A phenylalanine, just after an aspartate and a serine, marks the centre of the site on our target, an acyl carrier protein from Actinomycetes. The binder is an antibody Fv. Every structure and outcome here is computed, with no assay behind it.

Target sequence: MTSALEVVRQEINEQVRQRATAVLMLTSGDPEVEEPNDLGDLDSFSVVQLILSLEDYYQVSLLEDMPTFEGKTFEDLTEFVIERIDRQEAAAEANKAGTAG

Starting design: VH: DVQLQESGPSLVKPSQTLSLTCSVTGDSITYDIWSWIRKFPGNRLEYMGYVVDSGYTYYNPSLKSRISITRDTSKNQYYLDLNSVTTEDTATYYCANGPLDYWGQGTLVTVSA VL: DIVLTQSPATLSVTPGNSVSLSCRASQSVSKVLHWYQQKSHESPRLLIKFAHKLQSGIPSRFSGSGSGTDFTLSINSVETEDFGMYFCQQSNYMSQTFGGGTKLEIK

Binder residues carry H: or L: for the heavy or light chain, while target residues have no prefix. Numbering runs sequentially along each chain. Each design modifies the current lead, which at first is the starting design.

## Design 1: H:Thr30

H:Thr30, in CDR-H1, only grazes Leu26 and Gln49. Does H:p.Thr30Phe reduce the predicted affinity? No, it seems steady, and the swap is not kept.

The ring rests on Leu26, while H:Pro99 gains contact with Phe45 and L:Lys53 with Ser28. Extra contacts do not necessarily make a better design.

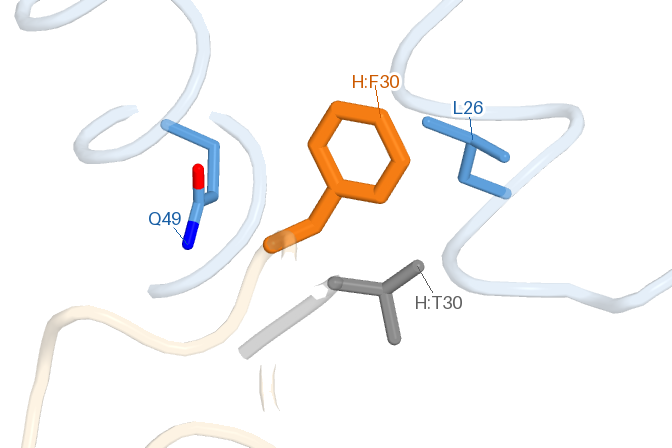
H:p.Thr30Phe is shown with the old side chain in gray, the new one in orange, and the target's Leu26 and Gln49 in blue. In every panel, a dashed line is a polar contact in that particular model; the discussion ignores those that don't recur across predictions.

## Design 2: H:Ile33 and L:Met94

H:Ile33 in CDR-H1 sits against Phe45 and Val48, and L:Met94 in CDR-L3 also meets Val48. Do H:p.Ile33Phe and L:p.Met94Arg together strengthen modelled binding? No, it gets much weaker, and both are dropped.

The complex has no reliable predicted arrangement. A rigid ring might crowd this hydrophobic patch, or a charge might be costly to bury there, but neither swap can be blamed alone.

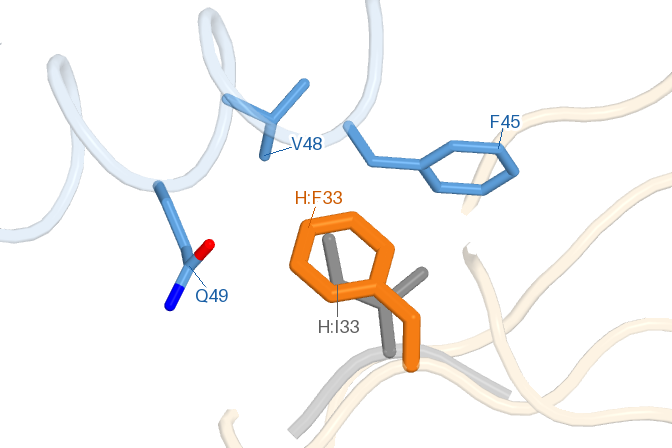
H:p.Ile33Phe is shown with Phe45, Val48 and Gln49.

## Design 3: H:Ser35

H:Ser35 of CDR-H1 lies just within reach of Phe45. Is H:p.Ser35Thr likely to gain or lose affinity? It is predicted to lose, so serine stays.

The binder cannot be placed with confidence, leaving no contacts to explain this. Perhaps the position lacks room for threonine's extra methyl group.

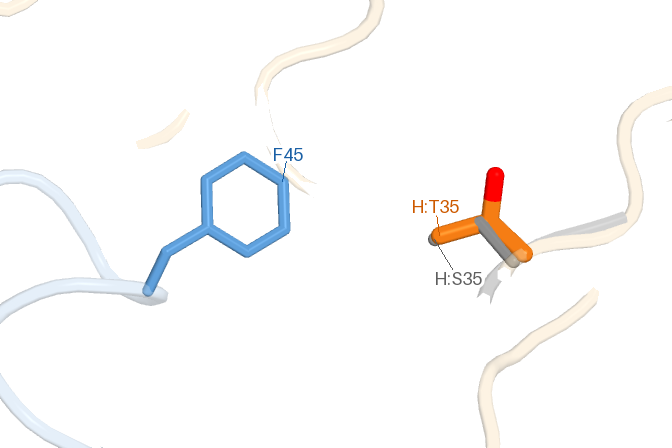
H:p.Ser35Thr appears with Phe45.

## Design 4: H:Asp32

H:Asp32 in CDR-H1 brushes Gln49 and Leu52. Is H:p.Asp32Phe a help, a hindrance, or neither? It is a large hindrance to predicted binding and is discarded.

Again, no dependable pose emerges. Replacing a small, charged side chain with a bulky, oily one may disturb the loop.

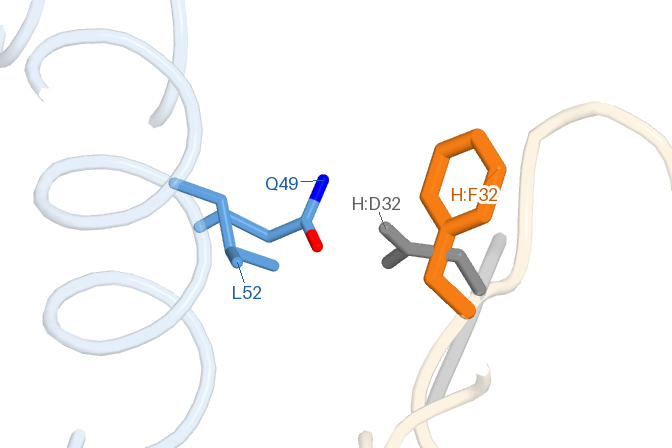
H:p.Asp32Phe is drawn with Gln49 and Leu52.

## Design 5: L:Tyr93

L:Tyr93 of CDR-L3 makes only glancing contact with Ser44. True or false: L:p.Tyr93Asn would cost some predicted binding? False; binding is retained in the model, and the current lead stands.

The new residue makes a backbone hydrogen bond to Ser44. The tyrosine ring seems to contribute little at this stage.

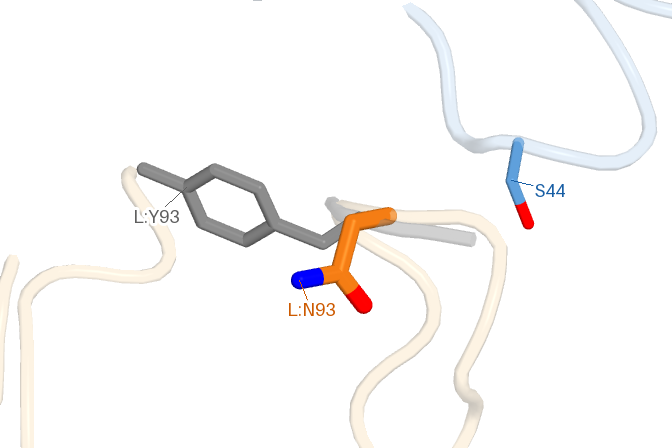
L:p.Tyr93Asn appears with Ser44.

## Design 6: L:Met94

L:Met94 leans on Val48. What's the verdict on L:p.Met94Trp? Favourable: predicted binding improves, and this becomes the current lead.

Tryptophan lies against Val47 and Met66. Elsewhere, H:Tyr50 meets Val48, H:Tyr56 meets Pro67, and L:Ser30 hydrogen-bonds to Asp41, although L:Ser91 gives up a backbone hydrogen bond to Ser44. The broad indole probably suits this nonpolar surface and helps neighbouring loops settle onto the target.

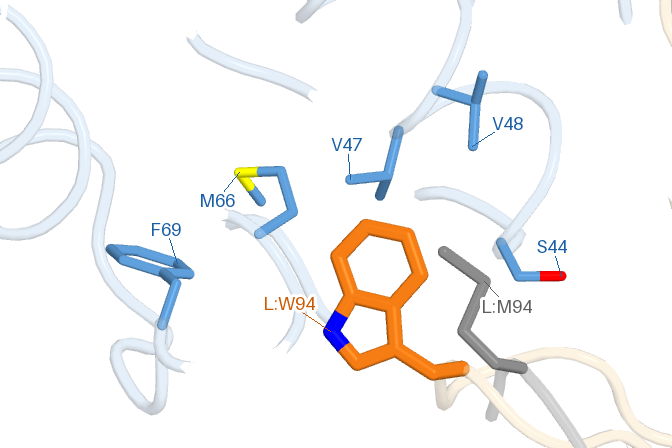
L:p.Met94Trp is shown with Ser44, Val47, Val48, Met66 and Phe69.

## Design 7: H:Asp32

In the current lead, H:Asp32 only skims Gln49. Does H:p.Asp32Glu reduce the computed affinity? No, it appears to hold, and aspartate remains.

Glutamate lightly touches Gln49 and Leu52. It preserves the charge and polarity, which may be why it is tolerated where phenylalanine is not.

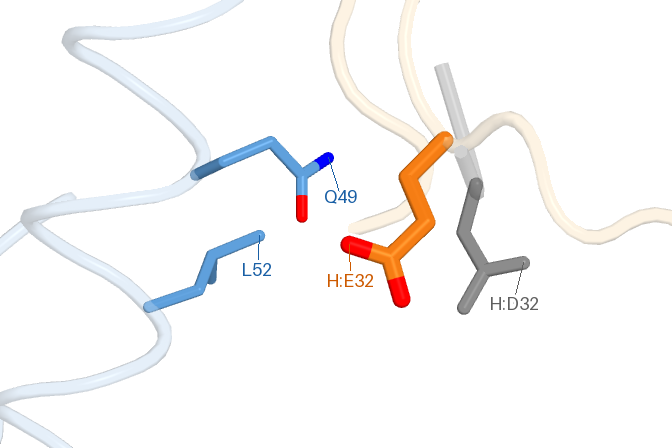
H:p.Asp32Glu is drawn with Gln49 and Leu52.

## Design 8: L:Gln96

L:Gln96 of CDR-L3 rests against Phe45. Does L:p.Gln96Ser strengthen predicted binding? No, it stays about the same, and the swap is set aside.

The shorter serine has no consistent contact with the target, suggesting that this particular touch on Phe45 is dispensable.

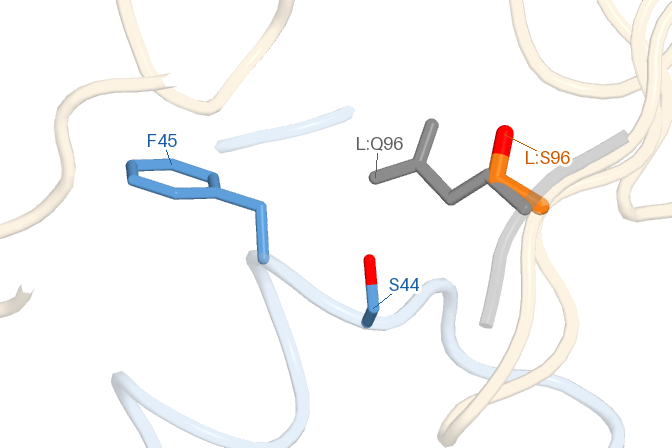
L:p.Gln96Ser appears with Ser44 and Phe45.

## Design 9: L:Tyr93

L:Tyr93 now grazes Ser44 and Lys72. Would you expect L:p.Tyr93Gln to gain or lose affinity? The prediction is a loss, so the current lead stands.

Glutamine still brushes Ser44, but L:Val32 loses its packing against Asp41. Since the similar asparagine is tolerated in the starting design, an indirect shift seems a likelier cause than removal of the ring.

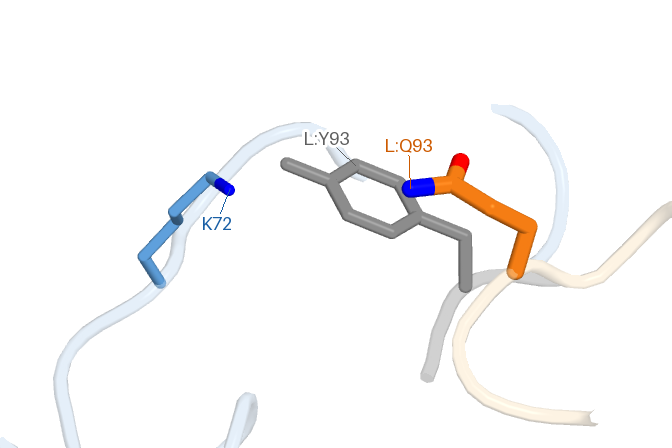
L:p.Tyr93Gln is shown with Lys72.

## Design 10: H:Tyr31

H:Tyr31 in CDR-H1 scarcely reaches Gln49. Does H:p.Tyr31His help, hinder, or do neither? Neither, really, for modelled binding, and it is not adopted.

Histidine finds no lasting partner on the target, and tyrosine probably has little to give up.

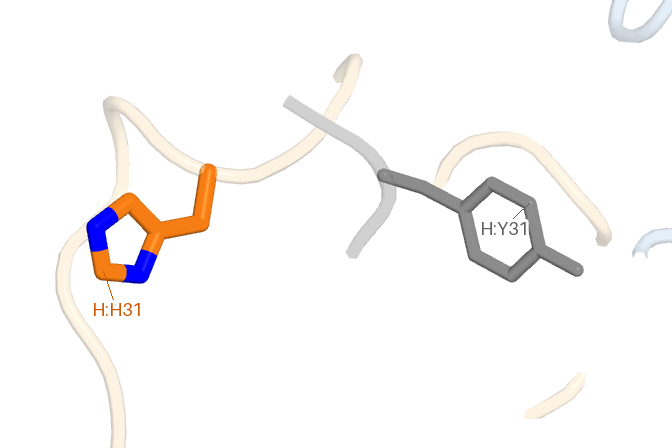
H:p.Tyr31His is shown with the old binder laid onto the new pose and no target residue near enough to draw.

## Design 11: L:Phe50

L:Phe50 of CDR-L2 nestles against Leu24, Ser28 and Asp43. True or false: L:p.Phe50Leu would cost some predicted binding? True, the computed loss is large, and phenylalanine stays.

Leucine keeps only the contact with Ser28. Hydrophobicity alone seems insufficient here; the broad, flat ring is probably needed to span from Leu24 to Asp43.

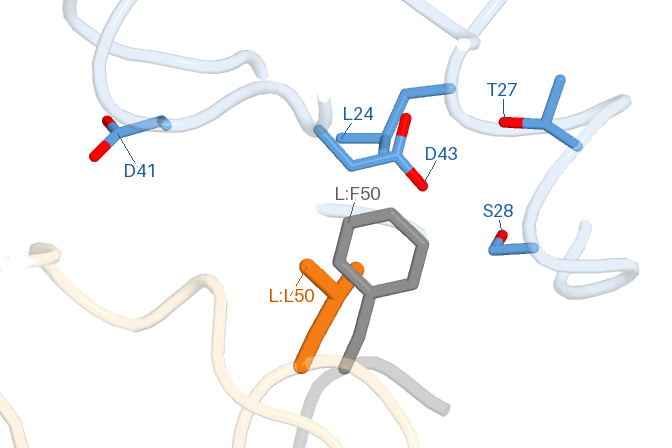
L:p.Phe50Leu is drawn with Leu24, Thr27, Ser28, Asp41 and Asp43.

## Design 12: H:Tyr31

H:p.Tyr31Arg puts a positive charge where tyrosine skims Gln49. What's the verdict? Neutral: predicted binding is essentially unchanged, and the current lead stays.

Arginine makes no stable target contact, so its charge probably remains in solvent.

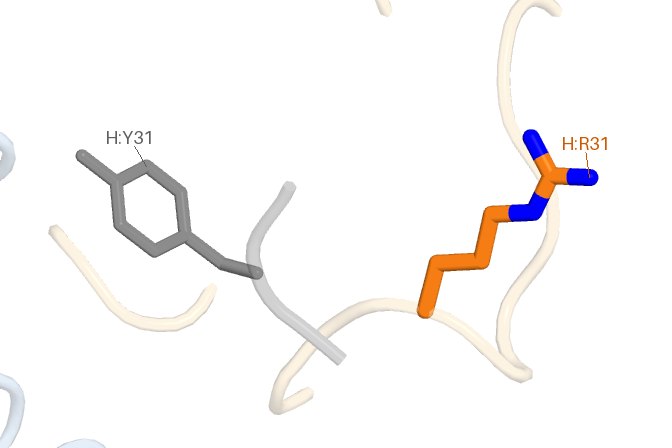
H:p.Tyr31Arg appears with the old binder overlaid on the new pose and no target residue close enough to show.

## Design 13: H:Tyr31

H:p.Tyr31Met replaces that tyrosine beside Gln49 with a flexible, nonpolar chain. Does it reduce the expected affinity? No, that seems steady, and the swap is left behind.

Methionine also fails to engage the target consistently. When such different side chains fare alike, the position is probably peripheral.

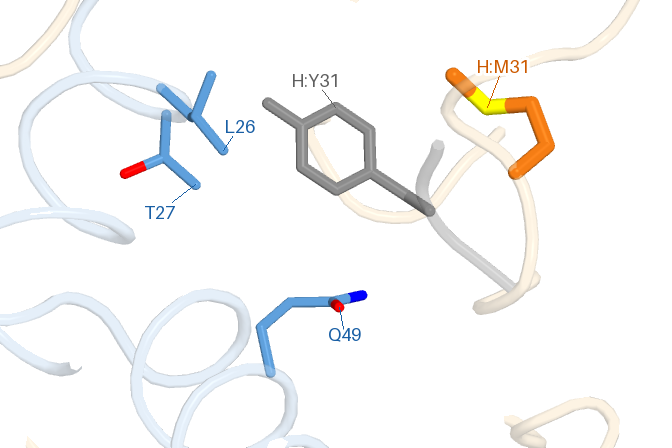
H:p.Tyr31Met is shown with Leu26, Thr27 and Gln49.

## Design 14: H:Val52 and L:Val29

H:Val52 in CDR-H2 lightly touches Val48, Leu52 and Leu63, while L:Val29 in CDR-L1 grazes Gly40. Do H:p.Val52Tyr and L:p.Val29His strengthen modelled binding? No, it gets weaker, and both valines remain.

Tyrosine presses against Leu52 and Leu63, and histidine still only grazes Gly40. However, the hydrogen bonds from L:Ser30 to Asp41 and from L:Ser91 to Ser44 disappear, as does the packing of L:Phe50 against Asp43. These losses may outweigh the local gain, though either swap could cause them.

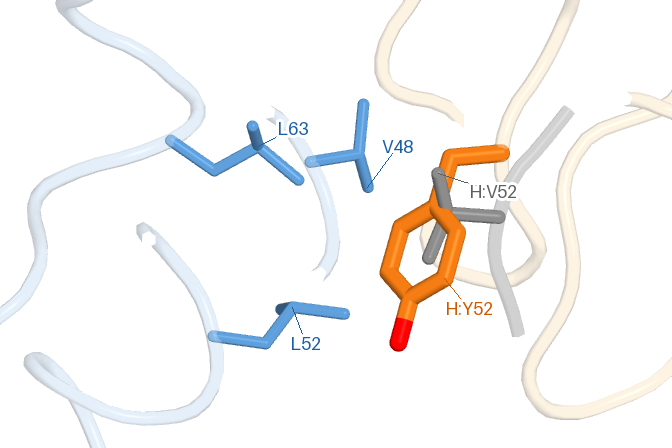
H:p.Val52Tyr appears with Val48, Leu52 and Leu63.

## Design 15: L:Ser91

L:Ser91 of CDR-L3 shares a backbone-to-backbone hydrogen bond with Ser44. Is L:p.Ser91Asp likely to gain or lose affinity? It is predicted to gain, and it joins L:Trp94 in the current lead.

Aspartate fits against Asp43 and Ser44, hydrogen-bonding to both the backbone and the side chain of Ser44. That serine begins a helical stretch, where exposed backbone NH groups often welcome a carboxylate. These bonds apparently outweigh repulsion from the nearby negative charge of Asp43.

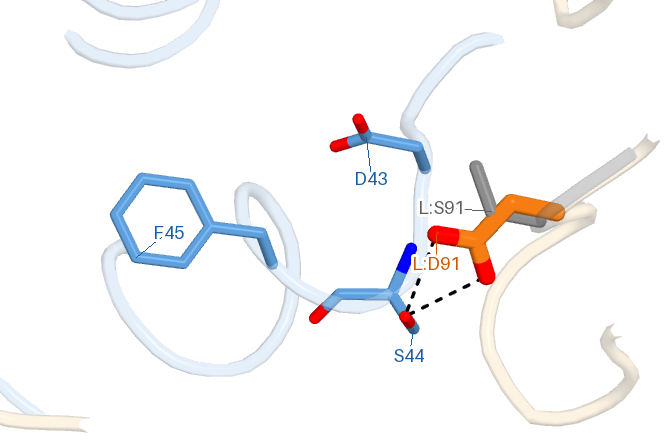
L:p.Ser91Asp is drawn with Asp43, Ser44 and Phe45.

## Design 16: L:Val32

L:Val32 in CDR-L1 lies along Asp41, Leu42 and Asp43. Would you call L:p.Val32Ala a help, a hindrance, or neither? It is a hindrance to predicted binding, so valine is kept.

Alanine has no steady hold on the target, and a new contact between H:Tyr31 and Leu52 does not compensate. Valine's branches probably fill space that a lone methyl group cannot.

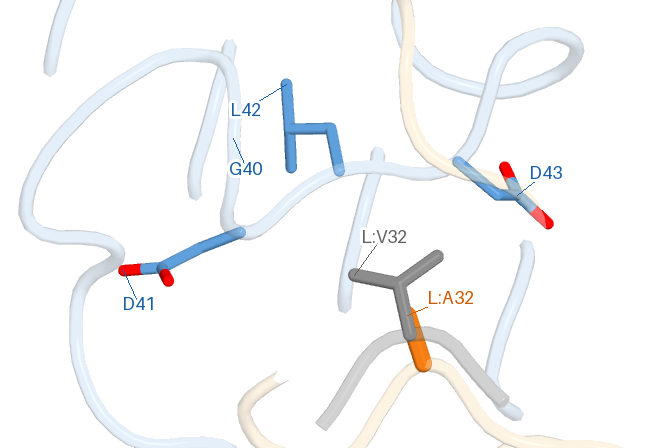
L:p.Val32Ala is shown with Gly40, Asp41, Leu42 and Asp43.

## Design 17: H:Ile33 and L:Tyr93

H:Ile33 contacts Phe45 and Val48, and L:Tyr93 now rests on Val47. True or false: H:p.Ile33Met with L:p.Tyr93Met would cost some predicted binding? False; the model shows a gain, and both swaps enter the current lead.

H:Met33 keeps the old contacts and adds Ser44, while L:Met93 reaches Leu39 and Phe69 as well as Val47. Unbranched, flexible side chains may follow these surfaces more closely, but the credit belongs to the pair, since neither is tested alone.

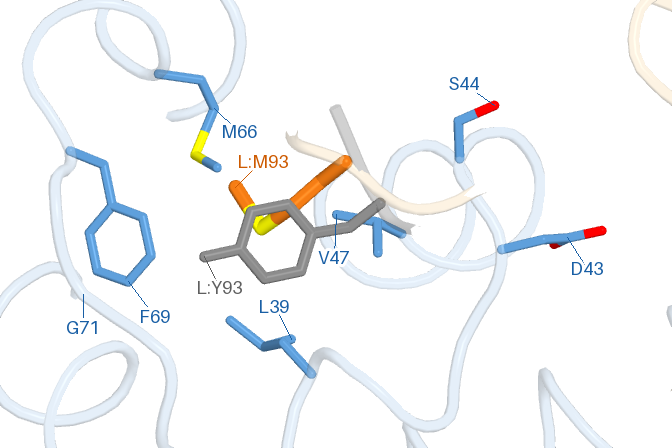
L:p.Tyr93Met appears with target residues including Leu39, Val47, Met66 and Phe69.

## The resulting design

Design 17 is the best overall, carrying H:p.Ile33Met, L:p.Ser91Asp, L:p.Tyr93Met and L:p.Met94Trp. It is predicted to bind far better than the starting design, and its interface is modelled with confidence.

Final sequence: VH: DVQLQESGPSLVKPSQTLSLTCSVTGDSITYDMWSWIRKFPGNRLEYMGYVVDSGYTYYNPSLKSRISITRDTSKNQYYLDLNSVTTEDTATYYCANGPLDYWGQGTLVTVSA VL: DIVLTQSPATLSVTPGNSVSLSCRASQSVSKVLHWYQQKSHESPRLLIKFAHKLQSGIPSRFSGSGSGTDFTLSINSVETEDFGMYFCQQDNMWSQTFGGGTKLEIK

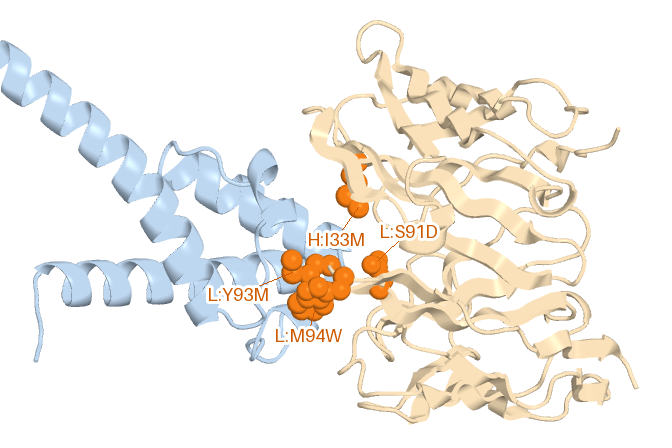
The whole final complex shows the target in pale blue, the binder in pale orange, and side chains that differ from the start as orange spheres.

Around Asp43 and Ser44, the predictions favor a close fit from the light chain. That means an aspartate at L:91 to accept hydrogen bonds from Ser44, an aromatic ring at L:50 spanning Leu24, Ser28 and Asp43, and valine's bulk at L:32 against Asp41 through Asp43.

On the neighbouring nonpolar surface, they favor tryptophan at L:94 and, as a pair, methionines at H:33 over Phe45 and Val48 and at L:93 among Leu39, Val47 and Phe69. L:Trp94 ends up against Leu39, Gly40 and Lys72, so its value may not depend on a single pocket.

The predictions argue against trimming L:Phe50 or L:Val32, and against phenylalanine at H:32, threonine at H:35 or glutamine at L:93. They also disfavor pairing H:Phe33 with L:Arg94, or H:Tyr52 with L:His29. The swaps tried at H:30, H:31 and L:96 matter little. Overall, they favor added hydrophobic contact that leaves the fit from Asp41 to Ser44 intact.